# Designing a minibinder against a helix-turn-helix protein

The target is a helix-turn-helix domain-containing protein from Alphaproteobacteria, or possibly one domain of it.

Target sequence: MDGAVARAVKLINDGALDAESVVSLAMRLGISSRHLARLFERYVGATPRQLAKTLRVQRAKRLLDAGGRTMTDIAFQAGFGSLRRFNAAFAEFYGRAPSSLRAKKNRG

Starting binder sequence: MKSEEEKKAERLLKRLEELFEEVNKSKKPDEPVAIIFPHWGLFLREQIKQGIKKAEKYLKRIEKVAKGLQ

Predicted complex (target, then binder):
Amino acid sequence: MDGAVARAVKLINDGALDAESVVSLAMRLGISSRHLARLFERYVGATPRQLAKTLRVQRAKRLLDAGGRTMTDIAFQAGFGSLRRFNAAFAEFYGRAPSSLRAKKNRG
Amino acid sequence: MKSEEEKKAERLLKRLEELFEEVNKSKKPDEPVAIIFPHWGLFLREQIKQGIKKAEKYLKRIEKVAKGLQ
């Protein structure tokens, strides 16, 4: 139980759900996807996909703050499958477009 | 009133930071908690947007998780 959640969290942090399904992840862990969902609700307070999404958003924020990358580069390096998905997820959590949060030289 | 809600939100976020510091006092941090802790912060902020009572309930859940797994 504790081991499965710990392994799942580590795998998701390493990008497991960027290209693979929750069902596939659960199979790698030796449990059903329903059991994985219950463990995540109990011990994380979110679904595996929600955790993956917030981790991708957090990676994107760190890349954004570091500077020197295009929005496209940030999106894909963070693990998003498209710029559109990146923009949508980022706005969900930060309330603004990624470009509006970027610290850059004054352009006005 | 908005000021009171904002103060409550700040206290919830402060409590989460304190929880992280408590968890991080160990000689080596619990890796799964260190990975999910930034998620808890981001999700708590989202819960605050939906209402302070939902955010309080969520924080209580993660405090239980952080104190120890059964």
């Amino acid at each position: 139980m504790d081991g499965a959640v710990a392994r799942a969290v580590k795998l998701i942090n390493d990008g497991a759900l960027d290209a693979e399904s929750v069902v596939s992840l659960a199979m790698r862990l030796g449990i059903s996807s329903r059991h994985l969902a219950r463990l995540f609700e109990r011990y994380v307070g979110a679904t595996p996909r929600q955790l993956a999404k917030t981790l991708r958003v957090q990676r994107a924020k760190r890349l954004l703050d570091a500077g020197g990358r295009t929005m496209t580069d940030i999106a894909f390096q963070a693990g998003f499958g498209s710029l559109r998905r990146f923009n949508a997820a980022f706005a969900e959590f930060y309330g603004r477009a990624p470009s509006s949060l970027r610290a850059k030289k004054n352009r006005g | 009133m908005k000021s009171e809600e904002e103060k409550k939100a700040e206290r919830l976020l402060k409590r989460l930071e304190e929880l992280f510091e408590e968890v991080n006092k160990s000689k080596k941090p619990d890796e799964p908690v260190a990975i999910i802790f930034p998620h808890w912060g981001l999700f708590l902020r989202e819960q605050i947007k939906q209402g302070i009572k939902k955010a309080e309930k969520y924080l209580k859940r993660i405090e239980k998780v952080a104190k120890g797994l059964q």

All structures and binding effects here are model predictions, and experiments could show something different.

Trial 1. L42F/R61K changes the binder's Leu42, which rests on target Thr54, Phe93 and Tyr94, and Arg61, which lies against target Gly45. Predicted affinity is essentially unchanged, so the starting design remains the baseline. Of the leucine's partners Phe42 keeps only Phe93, Lys61 just grazes target Glu41, and binder Glu46 leaves Phe93. The contacts do not explain why these losses cost so little.

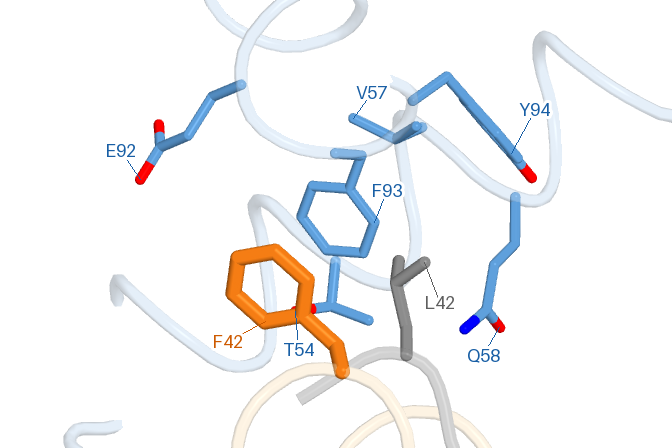
L42F near target Thr54, Phe93 and Tyr94, with the old side chain gray, the new one orange and target residues blue. Only one of the repeated predictions is pictured each time, with dashes for its possible hydrogen bonds; only those that persist from model to model count as bonds in the text.

Trial 2. G68A/L69I alters the end of the binder's third helix, where Gly68 has no steady contact and Leu69 brushes target Tyr43. The variant is predicted to bind much more tightly and becomes the baseline. Ala68 packs against Tyr43, Ile69 lightly touches target Met1 and Tyr43, and binder Pro32 gains target Val9. Alanine adds a methyl group and favors a helix more than glycine does, which may help, though Ile69 could share the credit.

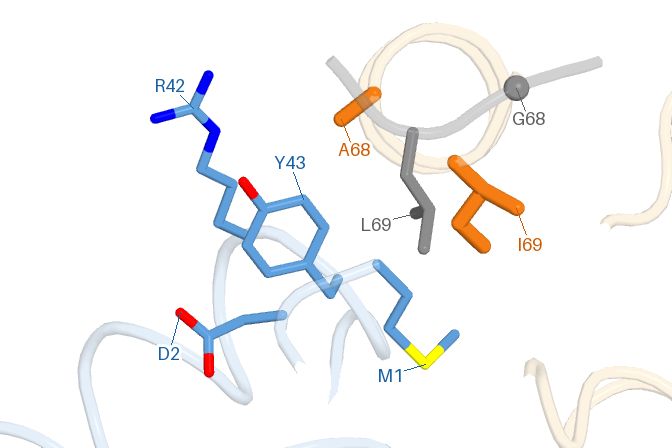
G68A/L69I beside target Met1, Arg42 and Tyr43.

Trial 3. L42E/F43L replaces binder Leu42, now against target Thr54, Gln58, Phe93 and Tyr94, and Phe43, which skims target Gln50 and Phe93. This is expected to be a far weaker binder and is dropped. The model cannot place it reliably. Burying a carboxylate against aromatic rings is a plausible cost, but the two replacements cannot be separated.

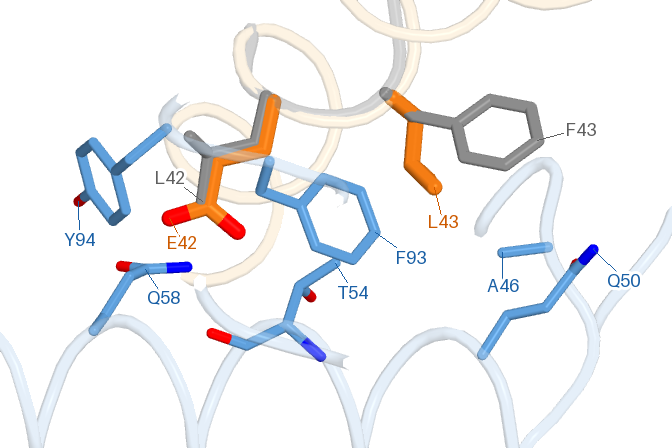
L42E/F43L overlaid on the baseline pose, near target Gln50, Thr54, Phe93 and Tyr94.

Trial 4. L42G removes the side chain that meets target Thr54, Gln58, Phe93 and Tyr94. Predicted affinity is much lower, and the baseline stands. No convincing binding mode emerges. Glycine probably leaves this largely hydrophobic patch uncovered and may also loosen the binder's second helix.

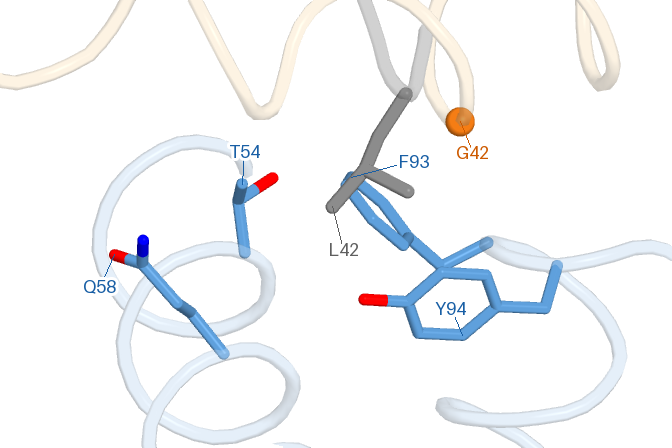
L42G with target Thr54, Gln58, Phe93 and Tyr94.

Trial 5. Y58M changes a third-helix tyrosine that only brushes target Gly45. The replacement is predicted to destabilize the complex considerably and is not kept. Met58 makes the same faint contact, while binder Leu42 loses target Tyr94. So large an effect is hard to read from the contacts; perhaps the ring supports the binder's own helix packing.

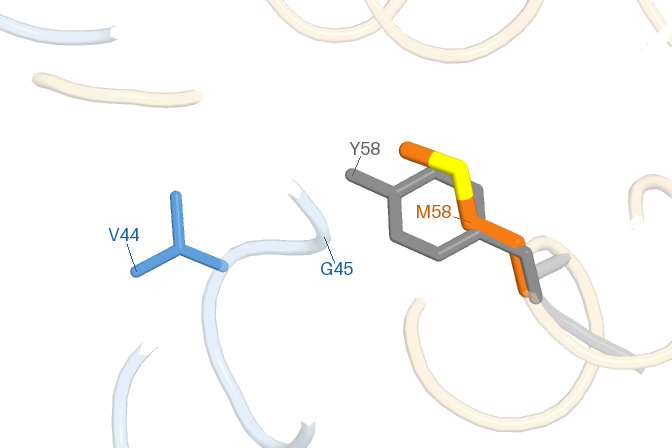
Y58M near target Val44 and Gly45, with the old binder overlaid on the new pose.

Trial 6. L42Y puts a phenol in place of the leucine lying on target Thr54, Gln58, Phe93 and Tyr94. The variant is predicted to bind much more weakly, so Leu42 stays. Its placement is uncertain. Since phenylalanine is tolerated in trial 1, the hydroxyl may be the difficulty, although that trial has a different baseline and a second replacement.

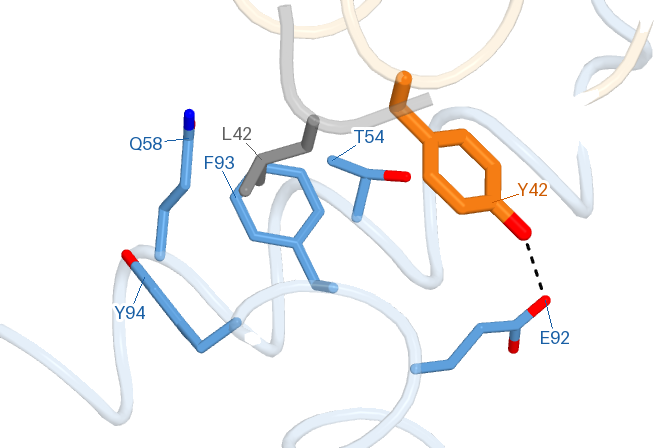
L42Y among target Thr54, Gln58, Phe93 and Tyr94.

Trial 7. E31R/P32D acts at the start of the second helix. In this baseline Glu31 has no steady partner, while Pro32 sits on target Ala6, Val9 and Lys10. The pair is expected to reduce affinity sharply and is discarded. Without a reliable pose, I can only suggest that arginine repels Lys10 and that the short, polar aspartate covers Ala6 and Val9 poorly.

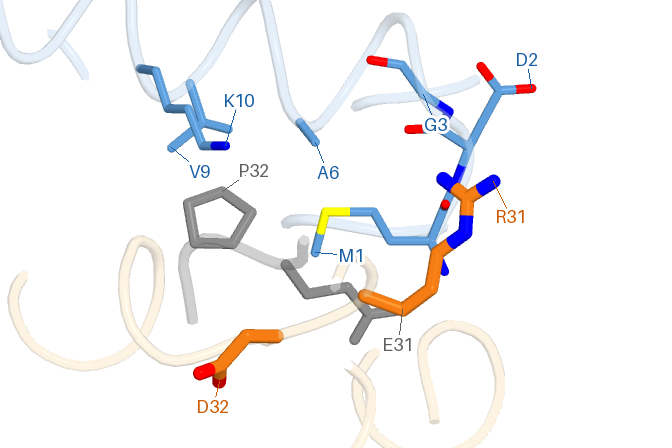
E31R/P32D overlaid on the baseline pose, by target Ala6, Val9 and Lys10.

Trial 8. K49E reverses the charge of a binder lysine that hydrogen-bonds to the backbone of target Glu92. Predicted affinity is far lower, and the lysine is retained. The model finds no dependable arrangement. Glutamate cannot donate a hydrogen bond to a backbone carbonyl, and it probably repels the Glu92 side chain too.

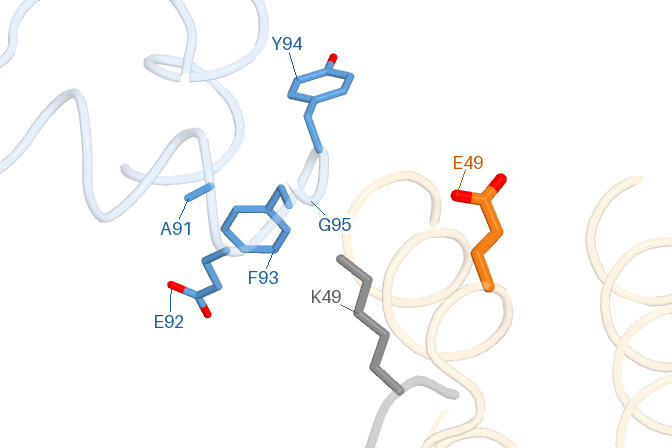
K49E overlaid on the baseline pose, near target Glu92 and Phe93.

Trial 9. D30W/V65D changes the binder's loop residue Asp30, which grazes target Ala6 and Lys10, and Val65, which nestles against target Arg42, Tyr43 and Val44. The result is expected to be a much weaker binder, leaving the baseline in place. Its position is unresolved. A charge in the valine's snug site seems costly, but the bulky tryptophan may also contribute.

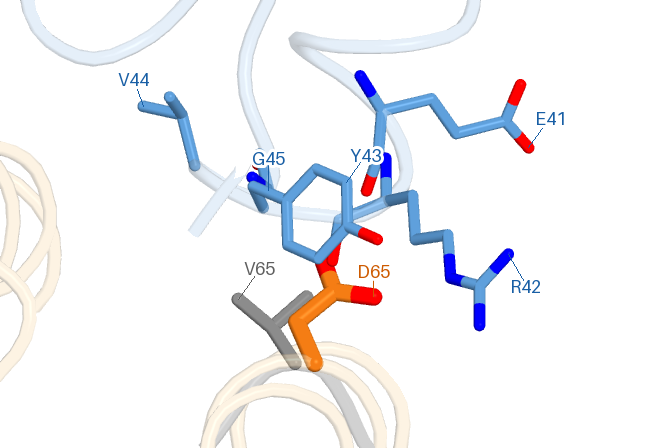
V65D overlaid on the baseline pose, against target Arg42, Tyr43 and Val44.

Trial 10. F43A/V65T trims the binder ring that skims target Gln50 and Phe93, and swaps a methyl for a hydroxyl in the valine facing target Arg42, Tyr43 and Val44. Together they are predicted to destabilize the complex greatly, and neither is kept. No trustworthy pose results. Threonine preserves valine's shape, so its polarity, the missing ring, or both may be responsible.

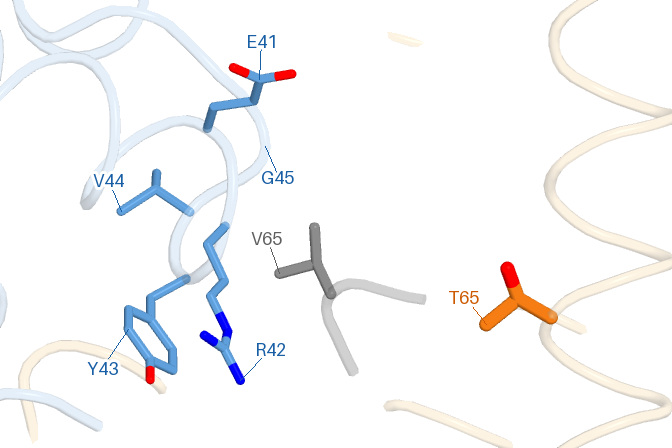
V65T overlaid on the baseline pose, with target Arg42, Tyr43 and Val44.

Trial 11. K49R exchanges the lysine bonded to the backbone of target Glu92 for arginine. This is expected to enhance affinity, and the variant becomes the baseline. Arg49 keeps the hydrogen bond, and binder Glu31 forms a salt bridge with target Lys10. The guanidinium's reach and multiple donors probably suit the carbonyls at this helix end; the distant salt bridge has no obvious explanation.

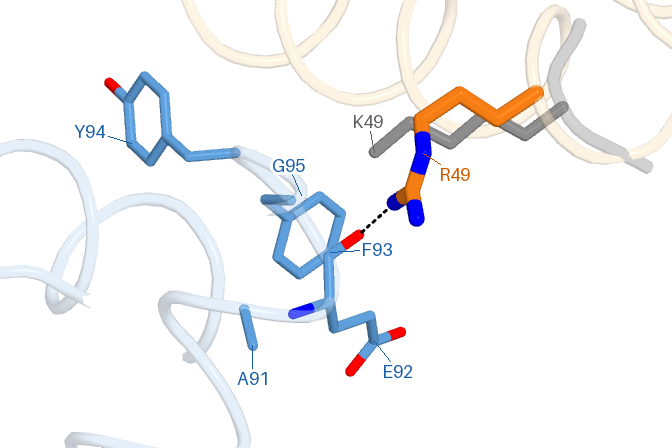
K49R beside target Glu92, Phe93 and Gly95.

Trial 12. E31Q/P32V replaces the glutamate paired with target Lys10 and the proline resting on target Met1, Ala6, Val9 and Lys10. The design is predicted to bind far more weakly and is set aside. Gln31 still touches Lys10 but cannot form the salt bridge, and Val32 retains only Ala6 and Val9. Both the lost charge and the thinner packing could matter.

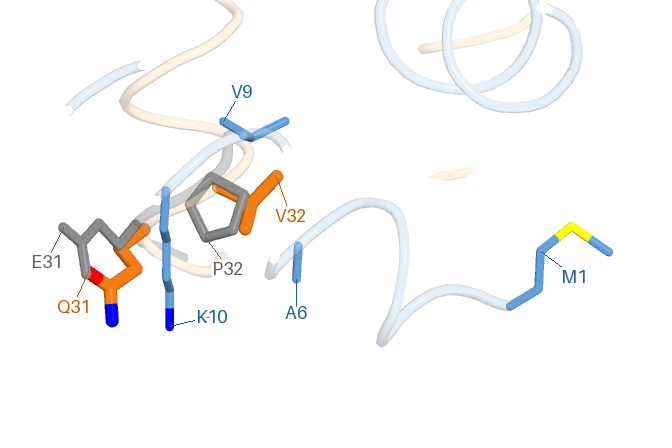
E31Q/P32V with target Met1, Ala6, Val9 and Lys10.

Trial 13. E31S/I62T changes binder Glu31, the partner of target Lys10, and Ile62, which lightly touches target Val44 and Gly45. Predicted affinity is again much lower, so the baseline holds. Neither new residue makes a steady contact; binder Phe43 also loses target Phe93, and Val65 loses target Arg42. The missing salt bridge is one suspect, while the scattered losses suggest that Thr62 may disturb the binder's packing.

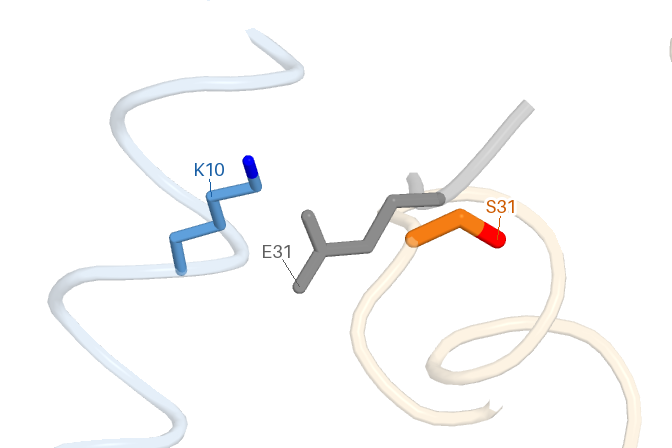
E31S opposite target Lys10.

Trial 14. P32E/E46R replaces binder Pro32, on target Met1, Ala6, Val9 and Lys10, and Glu46, which lies against target Glu92 and Phe93, close to the former's like charge. The pair is predicted to stabilize the complex and is carried forward as the baseline. Glu32 keeps Ala6 and Val9 and forms a salt bridge with Lys10. Arg46 preserves the packing while turning repulsion into a salt bridge with Glu92, and binder Arg49 gains target Gly95. Better charge matching is the likely reason, though neither replacement is tested alone.

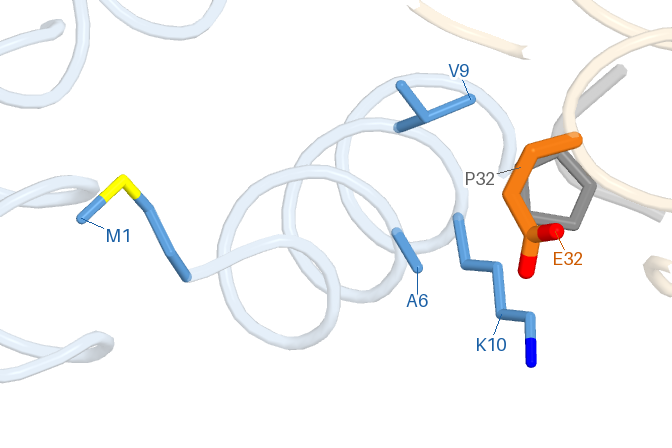
P32E near target Ala6, Val9 and Lys10.

Trial 15. E31W/R49V replaces the glutamate paired with target Lys10 and the arginine that now bonds to the backbone of target Glu92 and Phe93 and touches Gly95. This is expected to reduce affinity greatly and is not adopted. The model cannot settle on a pose. Tryptophan has no charge to offer Lys10, and valine's side chain has no hydrogen-bond donor, so two polar anchors are presumably lost together.

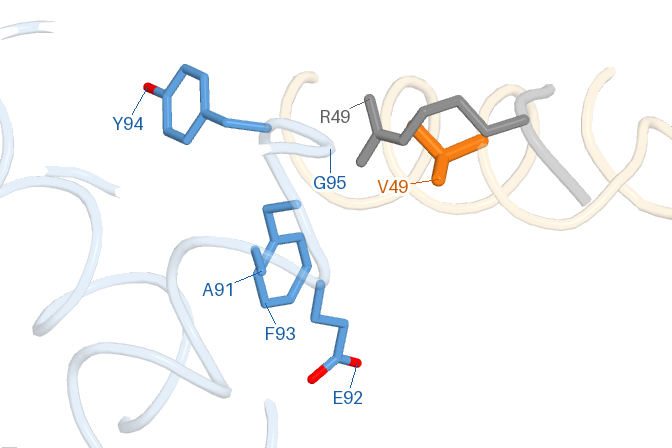
R49V near target Glu92, Phe93 and Gly95.

Trial 16. R61K/A66G alters binder Arg61, now hydrogen-bonded to the backbone of target Gly45, and Ala66, which has no steady target contact. The variant is predicted to bind much more weakly and is dropped. Its docking is uncertain. Glycine may weaken the third helix; R61K is tolerated in trial 1, but could matter more now that the arginine makes this bond.

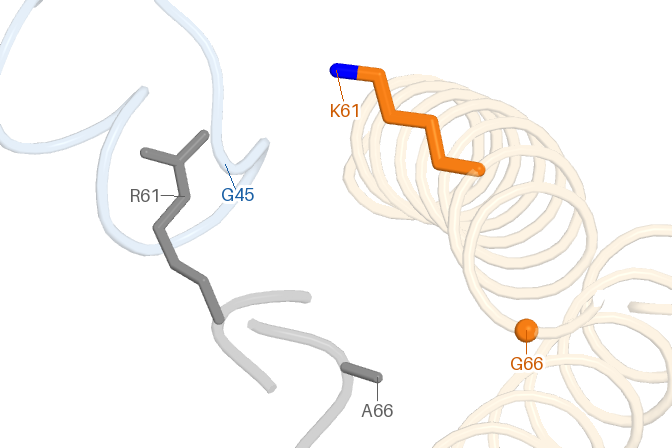
R61K/A66G overlaid on the baseline pose, with target Gly45.

Trial 17. R61K/V65N changes the same arginine at target Gly45 and the valine against target Arg42, Tyr43 and Val44. It is expected to be a far weaker binder, and the baseline is unchanged. No reliable complex emerges. Asparagine's polar amide may fit the valine's site badly, but this pair cannot apportion the loss.

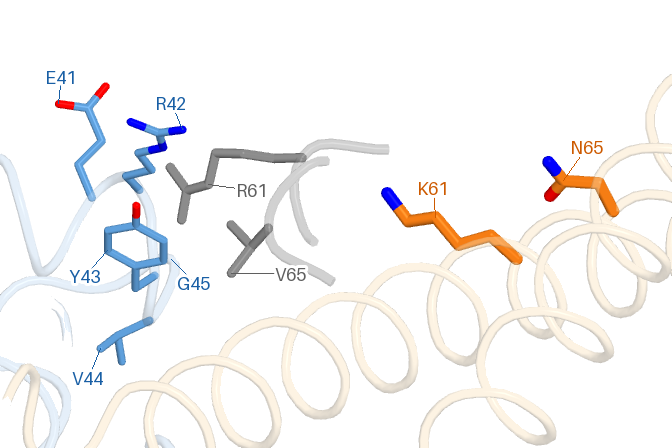
R61K/V65N overlaid on the baseline pose, near target Arg42, Tyr43, Val44 and Gly45.

Trial 18. V65N alone replaces the valine on target Arg42, Tyr43 and Val44. Predicted affinity is much lower, and Val65 stays. The pose is again undefined, so this replacement suffices for a loss like that in trial 17. Together with the aspartate and threonine variants, it suggests that the site needs a nonpolar side chain.

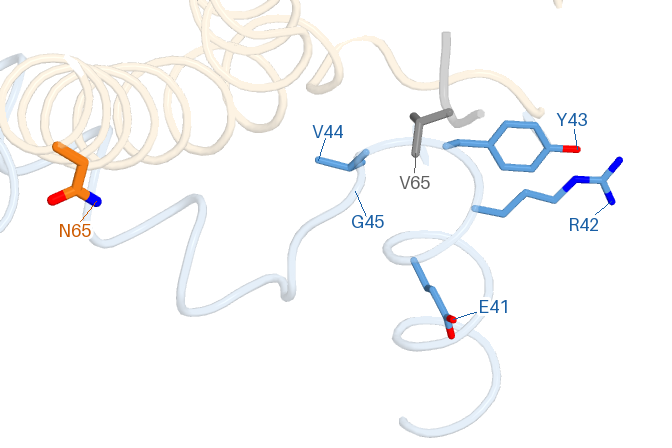
V65N overlaid on the baseline pose, against target Arg42, Tyr43 and Val44.

The best design comes from trial 14 and carries P32E/E46R/K49R/G68A/L69I. It is predicted to bind much more tightly than the starting design, with a confidently modelled interface.

Final binder sequence: MKSEEEKKAERLLKRLEELFEEVNKSKKPDEEVAIIFPHWGLFLRRQIRQGIKKAEKYLKRIEKVAKAIQ

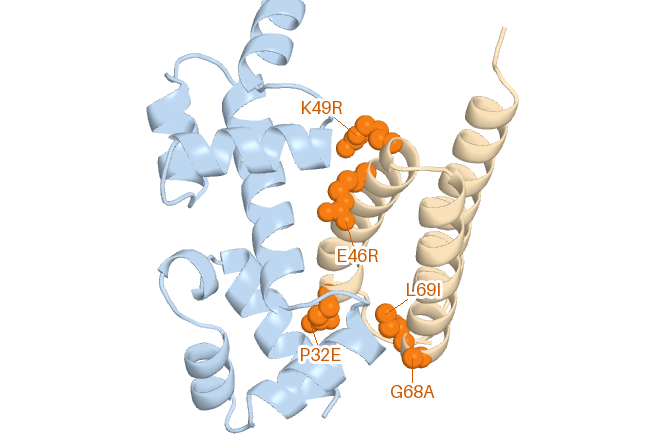
The final complex, with the target pale blue, the binder pale orange and the side chains that differ from the start as orange spheres.

For this target, the predictions favor hydrophobic packing flanked by matched charges. They favor binder Leu42 against target Phe93 and Tyr94, with Phe43 alongside, and Val65, Ala68 and Ile69 around target Tyr43. Acidic residues at binder positions 31 and 32 suit target Lys10, while arginines at 46 and 49 suit the side chain of target Glu92 and the nearby backbone.

The binder's Ile35 and Ile36 cover target Val9, His39 hydrogen-bonds to target Thr54, and Trp40 and Arg61 bond to the backbone of target Val44 and Gly45, respectively. None of these is replaced on its own, so their importance is inferred from the structure.

The clearest things to avoid, according to the predictions, are glycine or tyrosine at 42, glutamate at 49, methionine in place of Tyr58, and asparagine at 65. Paired replacements also argue, less directly, against other polar residues at 65 and against giving up the negative charge at 31.